# FlgD Ig-like domain: minibinder design notes

The target is the FlgD Ig-like domain-containing protein from an unclassified Elusimicrobiota bacterium.

Target sequence: MNYIASTLALSALLAAPASAAFKLTEVSPRVFSPREGNTAISRAWFRFSNPEGAEVTIRIFDINGRLVRRNLEYSGADMFWNGRDQGGALVKGGVYIYQIESGDKVLTGTVVVAI

Starting binder sequence: EELEFEFEDDFLDTDVELLNKLSLEELEDILDQEEKFHKRFDLKESKNMIKFLKKYIKRKKEEQ

Predicted starting complex, target first:
Amino acid sequence: MNYIASTLALSALLAAPASAAFKLTEVSPRVFSPREGNTAISRAWFRFSNPEGAEVTIRIFDINGRLVRRNLEYSGADMFWNGRDQGGALVKGGVYIYQIESGDKVLTGTVVVAI
Amino acid sequence: EELEFEFEDDFLDTDVELLNKLSLEELEDILDQEEKFHKRFDLKESKNMIKFLKKYIKRKKEEQ
Repeated sequence: MNYIASTLALSALLAAPASAAFKLTEVSPRVFSPREGNTAISRAWFRFSNPEGAEVTIRIFDINGRLVRRNLEYSGADMFWNGRDQGGALVKGGVYIYQIESGDKVLTGTVVVAI
Repeated sequence: EELEFEFEDDFLDTDVELLNKLSLEELEDILDQEEKFHKRFDLKESKNMIKFLKKYIKRKKEEQ
């Protein structure tokens, strides 16, 4: 499912090495509370290295795999999820699955919404 | 193997503060959900979250 570094190193023979490719560097906080006023804890932040500016799409699913949010928004160079579904409603507290796509790379993991 | 403690560093004091607001029932439900995800995807990140949650829940029960 997620795979990054080894494939990129193989590609480096003809192009810039791993620095030319998307790499997820941090997802924090792992537990966030959407009702807090401080966006550092009211959002899940996705930080990545993206020197070539490749398109990045992050989707959110509930634990059963149902789509909750189709596209996360940028804030500067980072992306975030504020705990709201596609219609803007706060989700239930619990575990949510993120899926990050960029080129042929797909990364997945979890974040926890604390209501 | 050496990357394991990087994942433990992903759990900040703010993560703990927010977890403190949750009941044991909510925490155990979250743990169950993480274990469900882990069975399907077997990712290092979900394993570290499960490990952290188990330790946290154990400590909270001992405080009762």

Every structure and every effect on binding described here was computed with prediction models; nothing was measured in a laboratory.

## The loop after helix 2, and helix 1

The first design carried L43F, a substitution in the binder's loop between helices 2 and 3. It was less likely to bind, by the model, and the starting design stayed the reference. L43 had rested against the target's T108. With F43 the model no longer settled on a reliable placement at the target. The larger aromatic ring may simply have been too bulky beside T108.

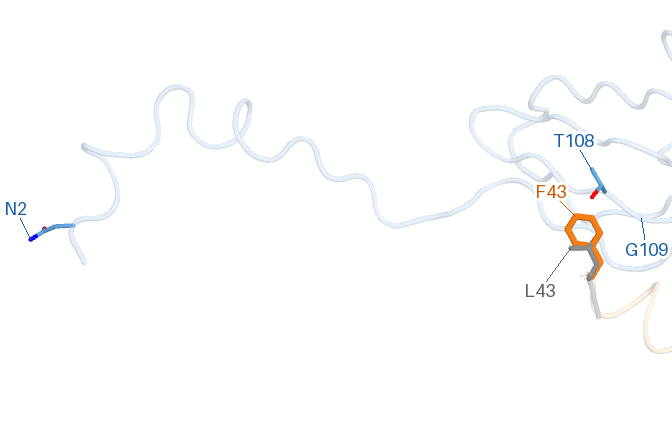
Close-up of L43F near target residues N2, T108 and G109, with the old side chain in gray, the new one in orange and the target in blue. Throughout, dashed lines are the polar contacts of just the one model drawn; the text counts only contacts that most of the models share.

The next design combined D15F + F41Q, one substitution in helix 1 and one in helix 2. Predicted binding was reduced, so neither was kept. In the best design so far, the D15 side chain hydrogen-bonded to the backbone of the target's R30 and V31, while F41 lay against T108. Neither contact could be traced with confidence afterwards. Phenylalanine cannot form the hydrogen bonds that aspartate made, and glutamine is less suited to a nonpolar contact, but the pair was tested together and the blame cannot be divided.

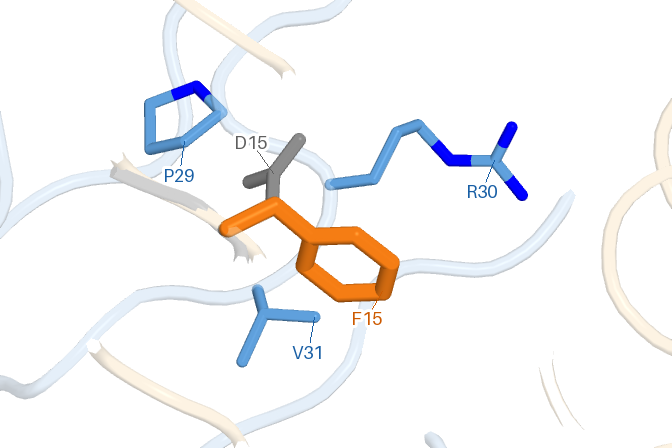
Close-up of D15F, laid onto the earlier design's pose, with target residues P29, R30 and V31.

L18Y changed a helix 1 residue that faced the target's V31, F32 and S33. The substitution was expected to reduce affinity, and L18 was retained. Leucine had offered a compact, nonpolar side chain to this mostly nonpolar patch. Tyrosine is larger and carries a hydroxyl group, which may be why the model lost a dependable pose.

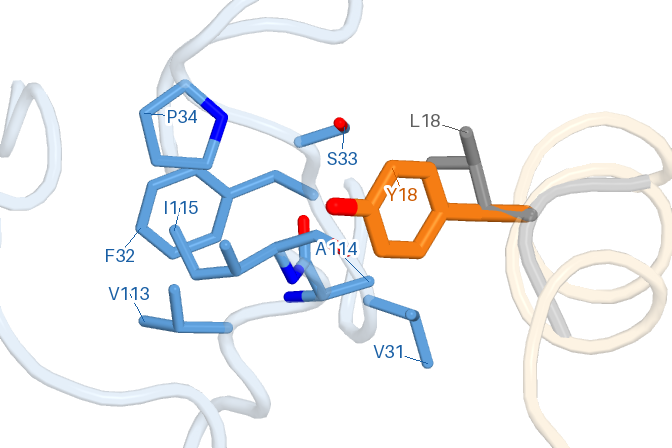
Close-up of L18Y, laid onto the earlier design's pose, with target residues including V31, F32, S33 and A114.

## Helix 2 beside T110, and the D15 position

E34S, in the middle of helix 2, left predicted binding essentially unchanged, and the best design so far was not replaced. E34 had touched the target's V95 and T110 and hydrogen-bonded to T110. The shorter S34 kept only a marginal contact with V95. The binder also shifted in the model, and nearby I30 lost its contact with V95. These losses would suggest a weaker design, so the contacts do not explain the level score.

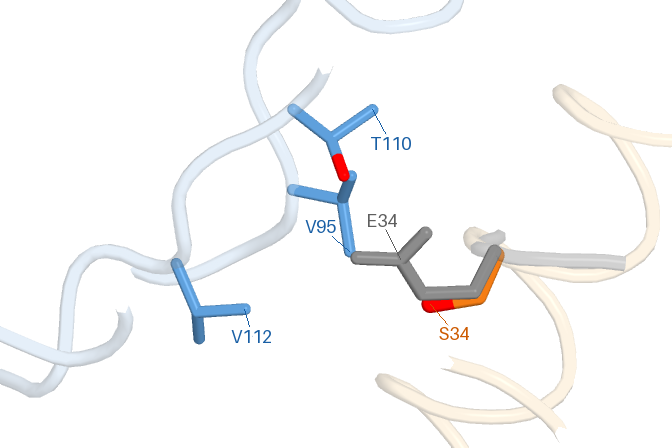
Close-up of E34S with target residues V95, T110 and V112.

D15Y returned to the helix 1 position facing R30 and V31, this time as a single substitution. By the score it was inferior to the best design so far, which kept D15. The aspartate's hydrogen bonds to the target backbone were no longer seen in any trustworthy pose. Tyrosine does have a polar hydroxyl, but it is much bulkier than aspartate and uncharged, so it was probably a poor stand-in.

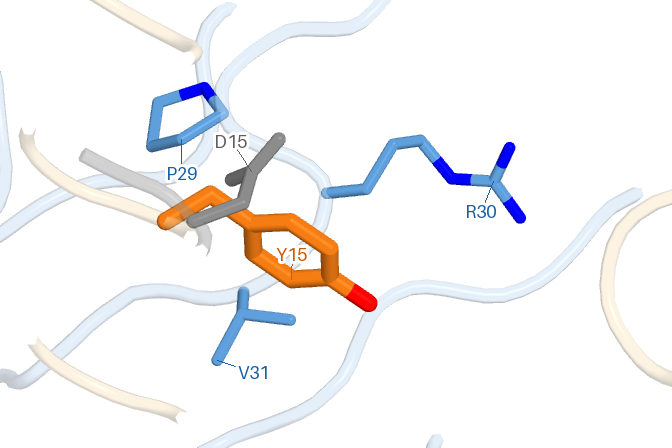
Close-up of D15Y, laid onto the earlier design's pose, with target residues P29, R30 and V31.

D15K placed a positive charge at the same point in helix 1. The model judged this design less likely to bind as well, and it was not carried forward. Again the hydrogen bonds from D15 to the backbone of R30 and V31 gave way to an uncertain pose. Lysine reverses the charge, and the target's own R30 is positive, so repulsion is a plausible contributor.

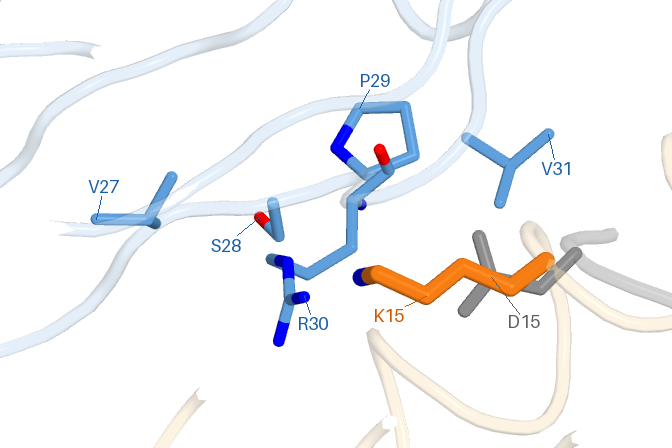
Close-up of D15K with target residues V27, S28, P29, R30 and V31.

The following design joined D15E + I30D, in helices 1 and 2. Its predicted affinity was lower, and both substitutions were dropped. Before the change, D15 held the backbone of R30 and V31, and I30 sat against the target's V95 and V112. Afterwards neither position had a confident placement. Putting a charged aspartate against two valines is an unfavorable match and may have contributed. Glutamate keeps the negative charge of D15 but is longer, and its own effect cannot be separated here.

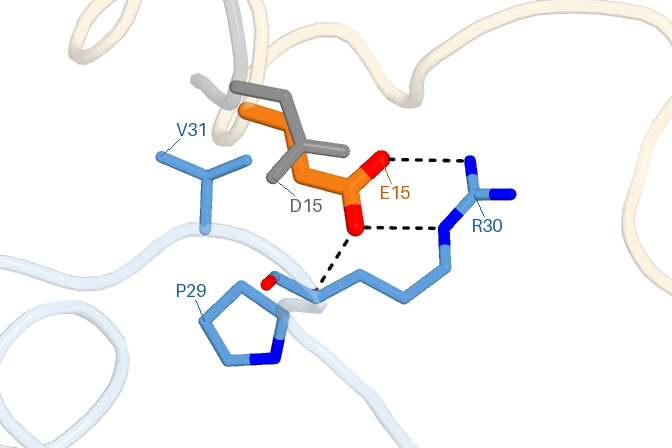
Close-up of D15E with target residues P29, R30 and V31.

## The N64 edge, and the V31 patch

K36R + K51R exchanged one positively charged residue for another in helix 2 and again in helix 3. The design was more likely to bind, by the model, and became the best design so far. K36 had hydrogen-bonded to the target's N64; R36 kept that bond and also rested against I63. Arginine's larger side chain may account for the added contact. Residue 51 had no steady contact with the target before or after, and the two substitutions were not tested apart, so the gain cannot be assigned to R36 alone.

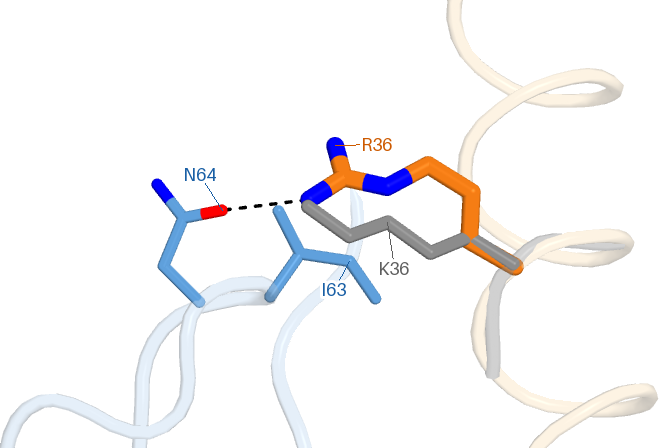
Close-up of K36R with target residues I63 and N64.

L18W put the largest aromatic side chain at the helix 1 position facing V31, F32 and S33. Predicted binding fell by a large margin, and L18 stayed. The leucine's contacts were replaced by a pose the model could not support. Tryptophan is nonpolar for the most part, so bulk is a likelier problem than polarity at this spot.

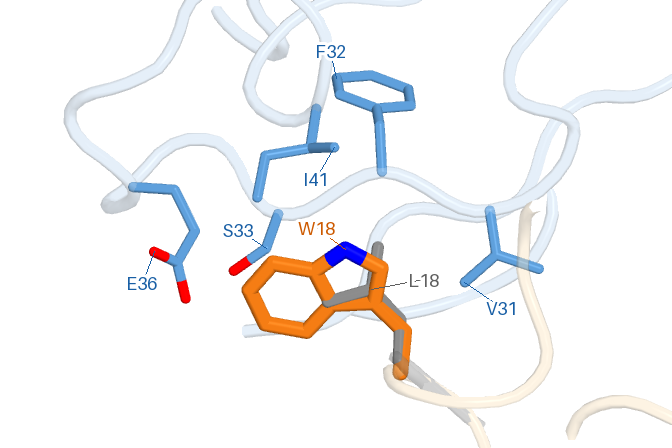
Close-up of L18W, laid onto the earlier design's pose, with target residues V31, F32, S33, E36 and I41.

## The loop after helix 1, and the contacts around it

L22M + E34D paired a substitution in the loop after helix 1 with one in helix 2. The design was expected to bind far more weakly, and the best design so far was left as it was. L22 had only grazed the target's A114, whereas E34 touched V95 and T110 and hydrogen-bonded to T110. No reliable position emerged for either new side chain. This design alone could not show which substitution was responsible.

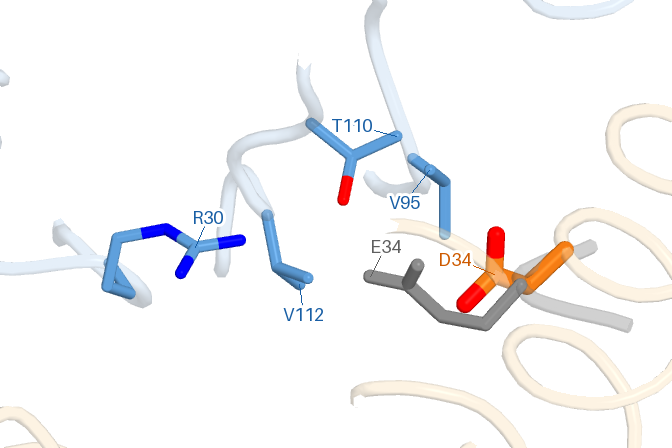
Close-up of E34D with target residues R30, V95, T110 and V112.

N20A + L22M kept the methionine and added a change near the end of helix 1, with E34 left in place. It was far superior by the score and was carried forward. M22 now made a proper contact with A114, where L22 had made a slight one. Methionine's long, flexible, nonpolar side chain may suit that small residue. Residue 20 had no steady target contact in either version, and the salt bridge between the binder's K21 and the target's E36 disappeared. The share owed to each substitution remains unknown.

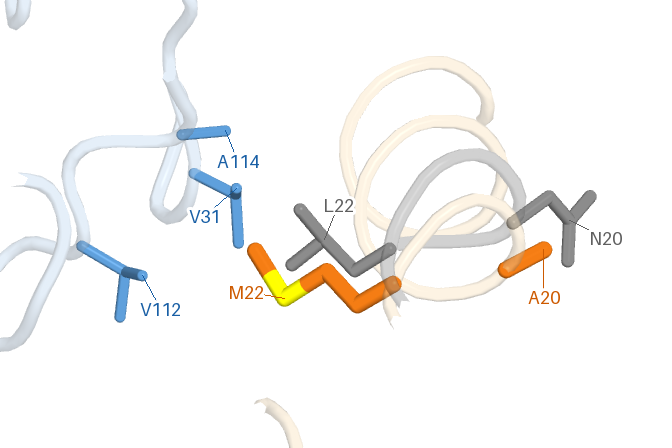
Close-up of L22M and N20A with target residues V31, V112 and A114.

Q33M altered a helix 2 residue placed between the target's I63 and V95. Predicted affinity came out about level, so Q33 was retained. Glutamine had touched both residues and hydrogen-bonded to the backbone of V95. Methionine kept both contacts and added G94, but gave up the hydrogen bond. The extra nonpolar contact may have roughly offset that loss.

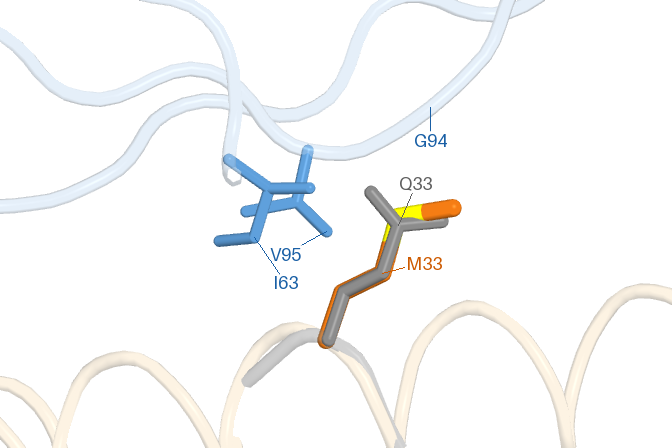
Close-up of Q33M with target residues I63, G94 and V95.

L12M lay in the loop ahead of helix 1, against the target's P29. The model saw no meaningful difference in binding, and L12 stayed in the best design so far. Both side chains made the same contact with the proline. Since both are nonpolar and similar in size, an even result is unsurprising.

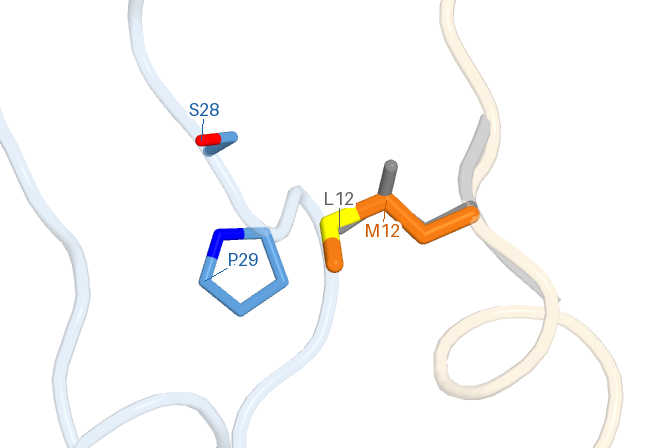
Close-up of L12M with target residues S28 and P29.

## Helix 3, and both ends of the helix 1 contact

I50V trimmed a nonpolar side chain in helix 3. Predicted binding improved, and V50 was carried forward. Neither isoleucine nor valine had a steady contact with the target, so the interface offers no explanation. An effect within the binder itself is possible, but the contacts do not show one.

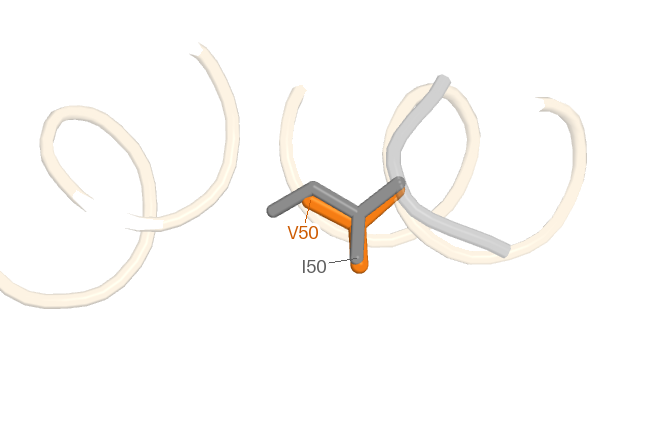
Close-up of I50V, with no target residue close enough to be drawn.

T14V + L18T changed two helix 1 residues at once. The design was expected to lose much of its affinity, and neither substitution was kept. T14 had rested against the target's I41; V14 met V31 instead. L18 had covered V31, F32 and S33, while T18 touched only V31 and hydrogen-bonded to S33.

The surroundings moved too. F11 lost its contact with R30, and D15 lost its hydrogen bond to the R30 backbone. D13 gained a contact with S28 and a backbone-to-backbone hydrogen bond with R30, but also came near the target's E26, which is negative like itself. The smaller, more polar T18 probably covered the patch less well, though the two substitutions cannot be separated.

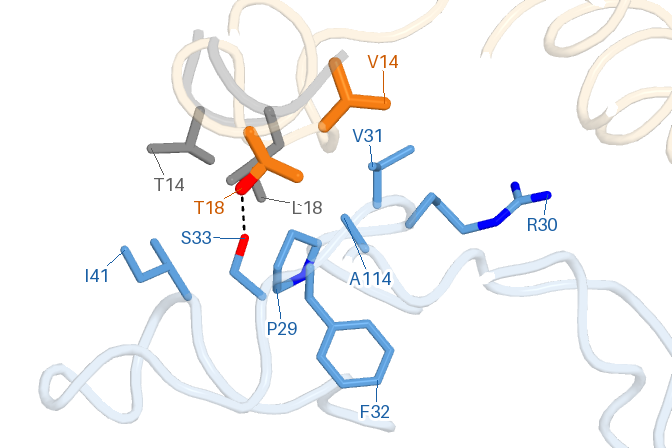
Close-up of L18T and T14V with target residues including R30, V31, F32, S33 and I41.

## Helix 2, the T108 contact and the tail of helix 3

E34D was now tested by itself in helix 2. It was much less likely to bind, by the model, and E34 was retained. The glutamate's contacts with V95 and T110, and its hydrogen bond to T110, were replaced by a doubtful pose. Aspartate has the same charge but a shorter reach, so its charge may have been left poorly placed; the neutral serine tried earlier avoided that problem. The result also shows that E34D was harmful without L22M beside it.

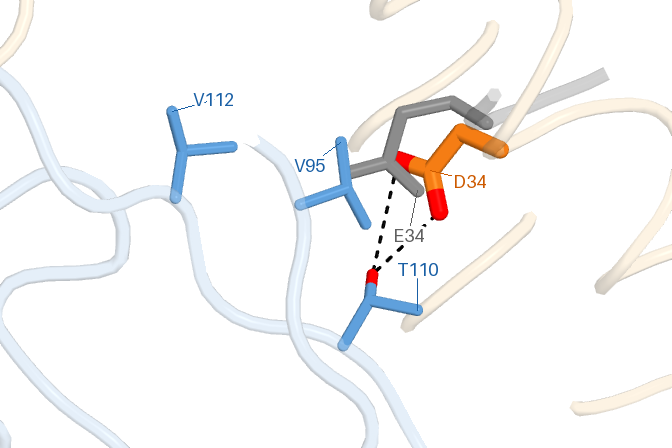
Close-up of E34D with target residues V95, T110 and V112.

L43T returned to the loop between helices 2 and 3. This substitution was expected to enhance affinity, and it entered the best design so far. L43 had rested on T108, and T43 only brushed it. Elsewhere, E34 gave up its contact with V95 and formed a salt bridge with the target's R30. That pairing of opposite charges may have outweighed the thinner contact at T108, and the smaller threonine may have made room for the adjustment.

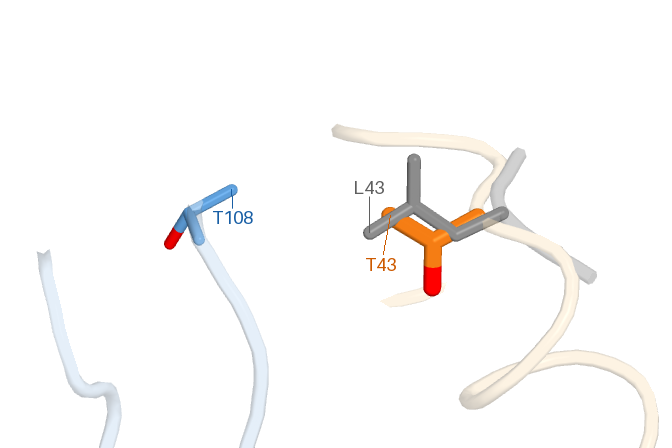
Close-up of L43T with target residue T108.

E63Q removed a negative charge near the end of helix 3. Predicted binding was unchanged for practical purposes, and E63 stayed. Neither side chain had a steady contact with the target, which fits the flat result.

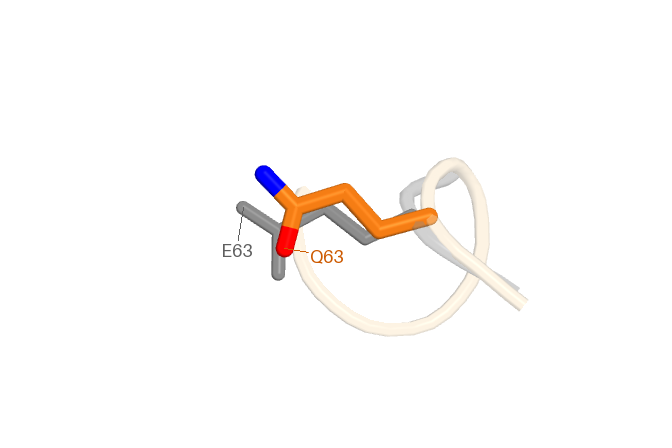
Close-up of E63Q, with no target residue close enough to be drawn.

## The final design

The overall best was the design that gained L43T, which also carried N20A, L22M, K36R, I50V and K51R. Its predicted binding was far better than that of the starting design, and the model was confident of its interface.

Final binder sequence: EELEFEFEDDFLDTDVELLAKMSLEELEDILDQEERFHKRFDTKESKNMVRFLKKYIKRKKEEQ

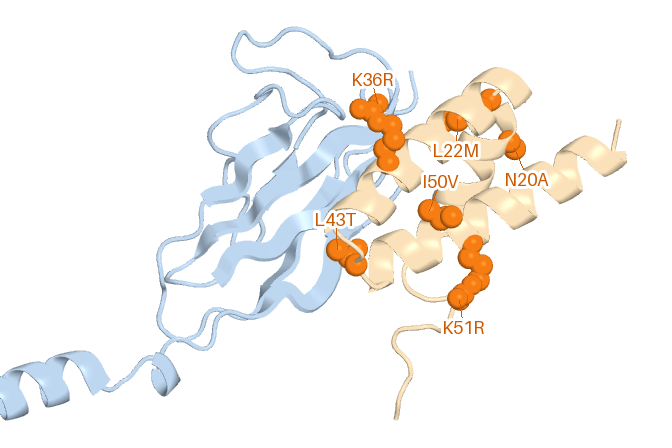
The whole final complex, with the target in pale blue, the binder in pale orange and the side chains that differ from the start as orange spheres.

## What this target wants from a binder

The predictions favor a medium-sized nonpolar side chain at position 18, over the target's V31, F32 and S33. Leucine outscored tyrosine and tryptophan there, and threonine also did badly, though alongside T14V. Position 15 favors aspartate, whose side chain hydrogen-bonds to the backbone of R30 and V31. Tyrosine and lysine each scored worse alone; phenylalanine and glutamate did so only in company.

Position 34 is best kept as glutamate, which in the final model reaches both R30 and T110. Aspartate should be avoided, while serine was tolerated in the starting design. Near T108, position 43 favors a small threonine over leucine, and phenylalanine is best avoided.

Around the edges, the nonpolar residues at 12 and 22 suit P29 and A114, and position 12 accepts leucine or methionine equally. Position 33 accepts glutamine or methionine. Arginine at 36, reaching I63 and N64, is a reasonable choice, but its benefit, like that of M22, was seen only with a second substitution. I30 and F41 meet the target through nonpolar contacts that are probably worth keeping, though they too were changed only in pairs. F37 touches I97, T108, G109 and T110 and was never varied, so its importance is presumed from its contacts alone.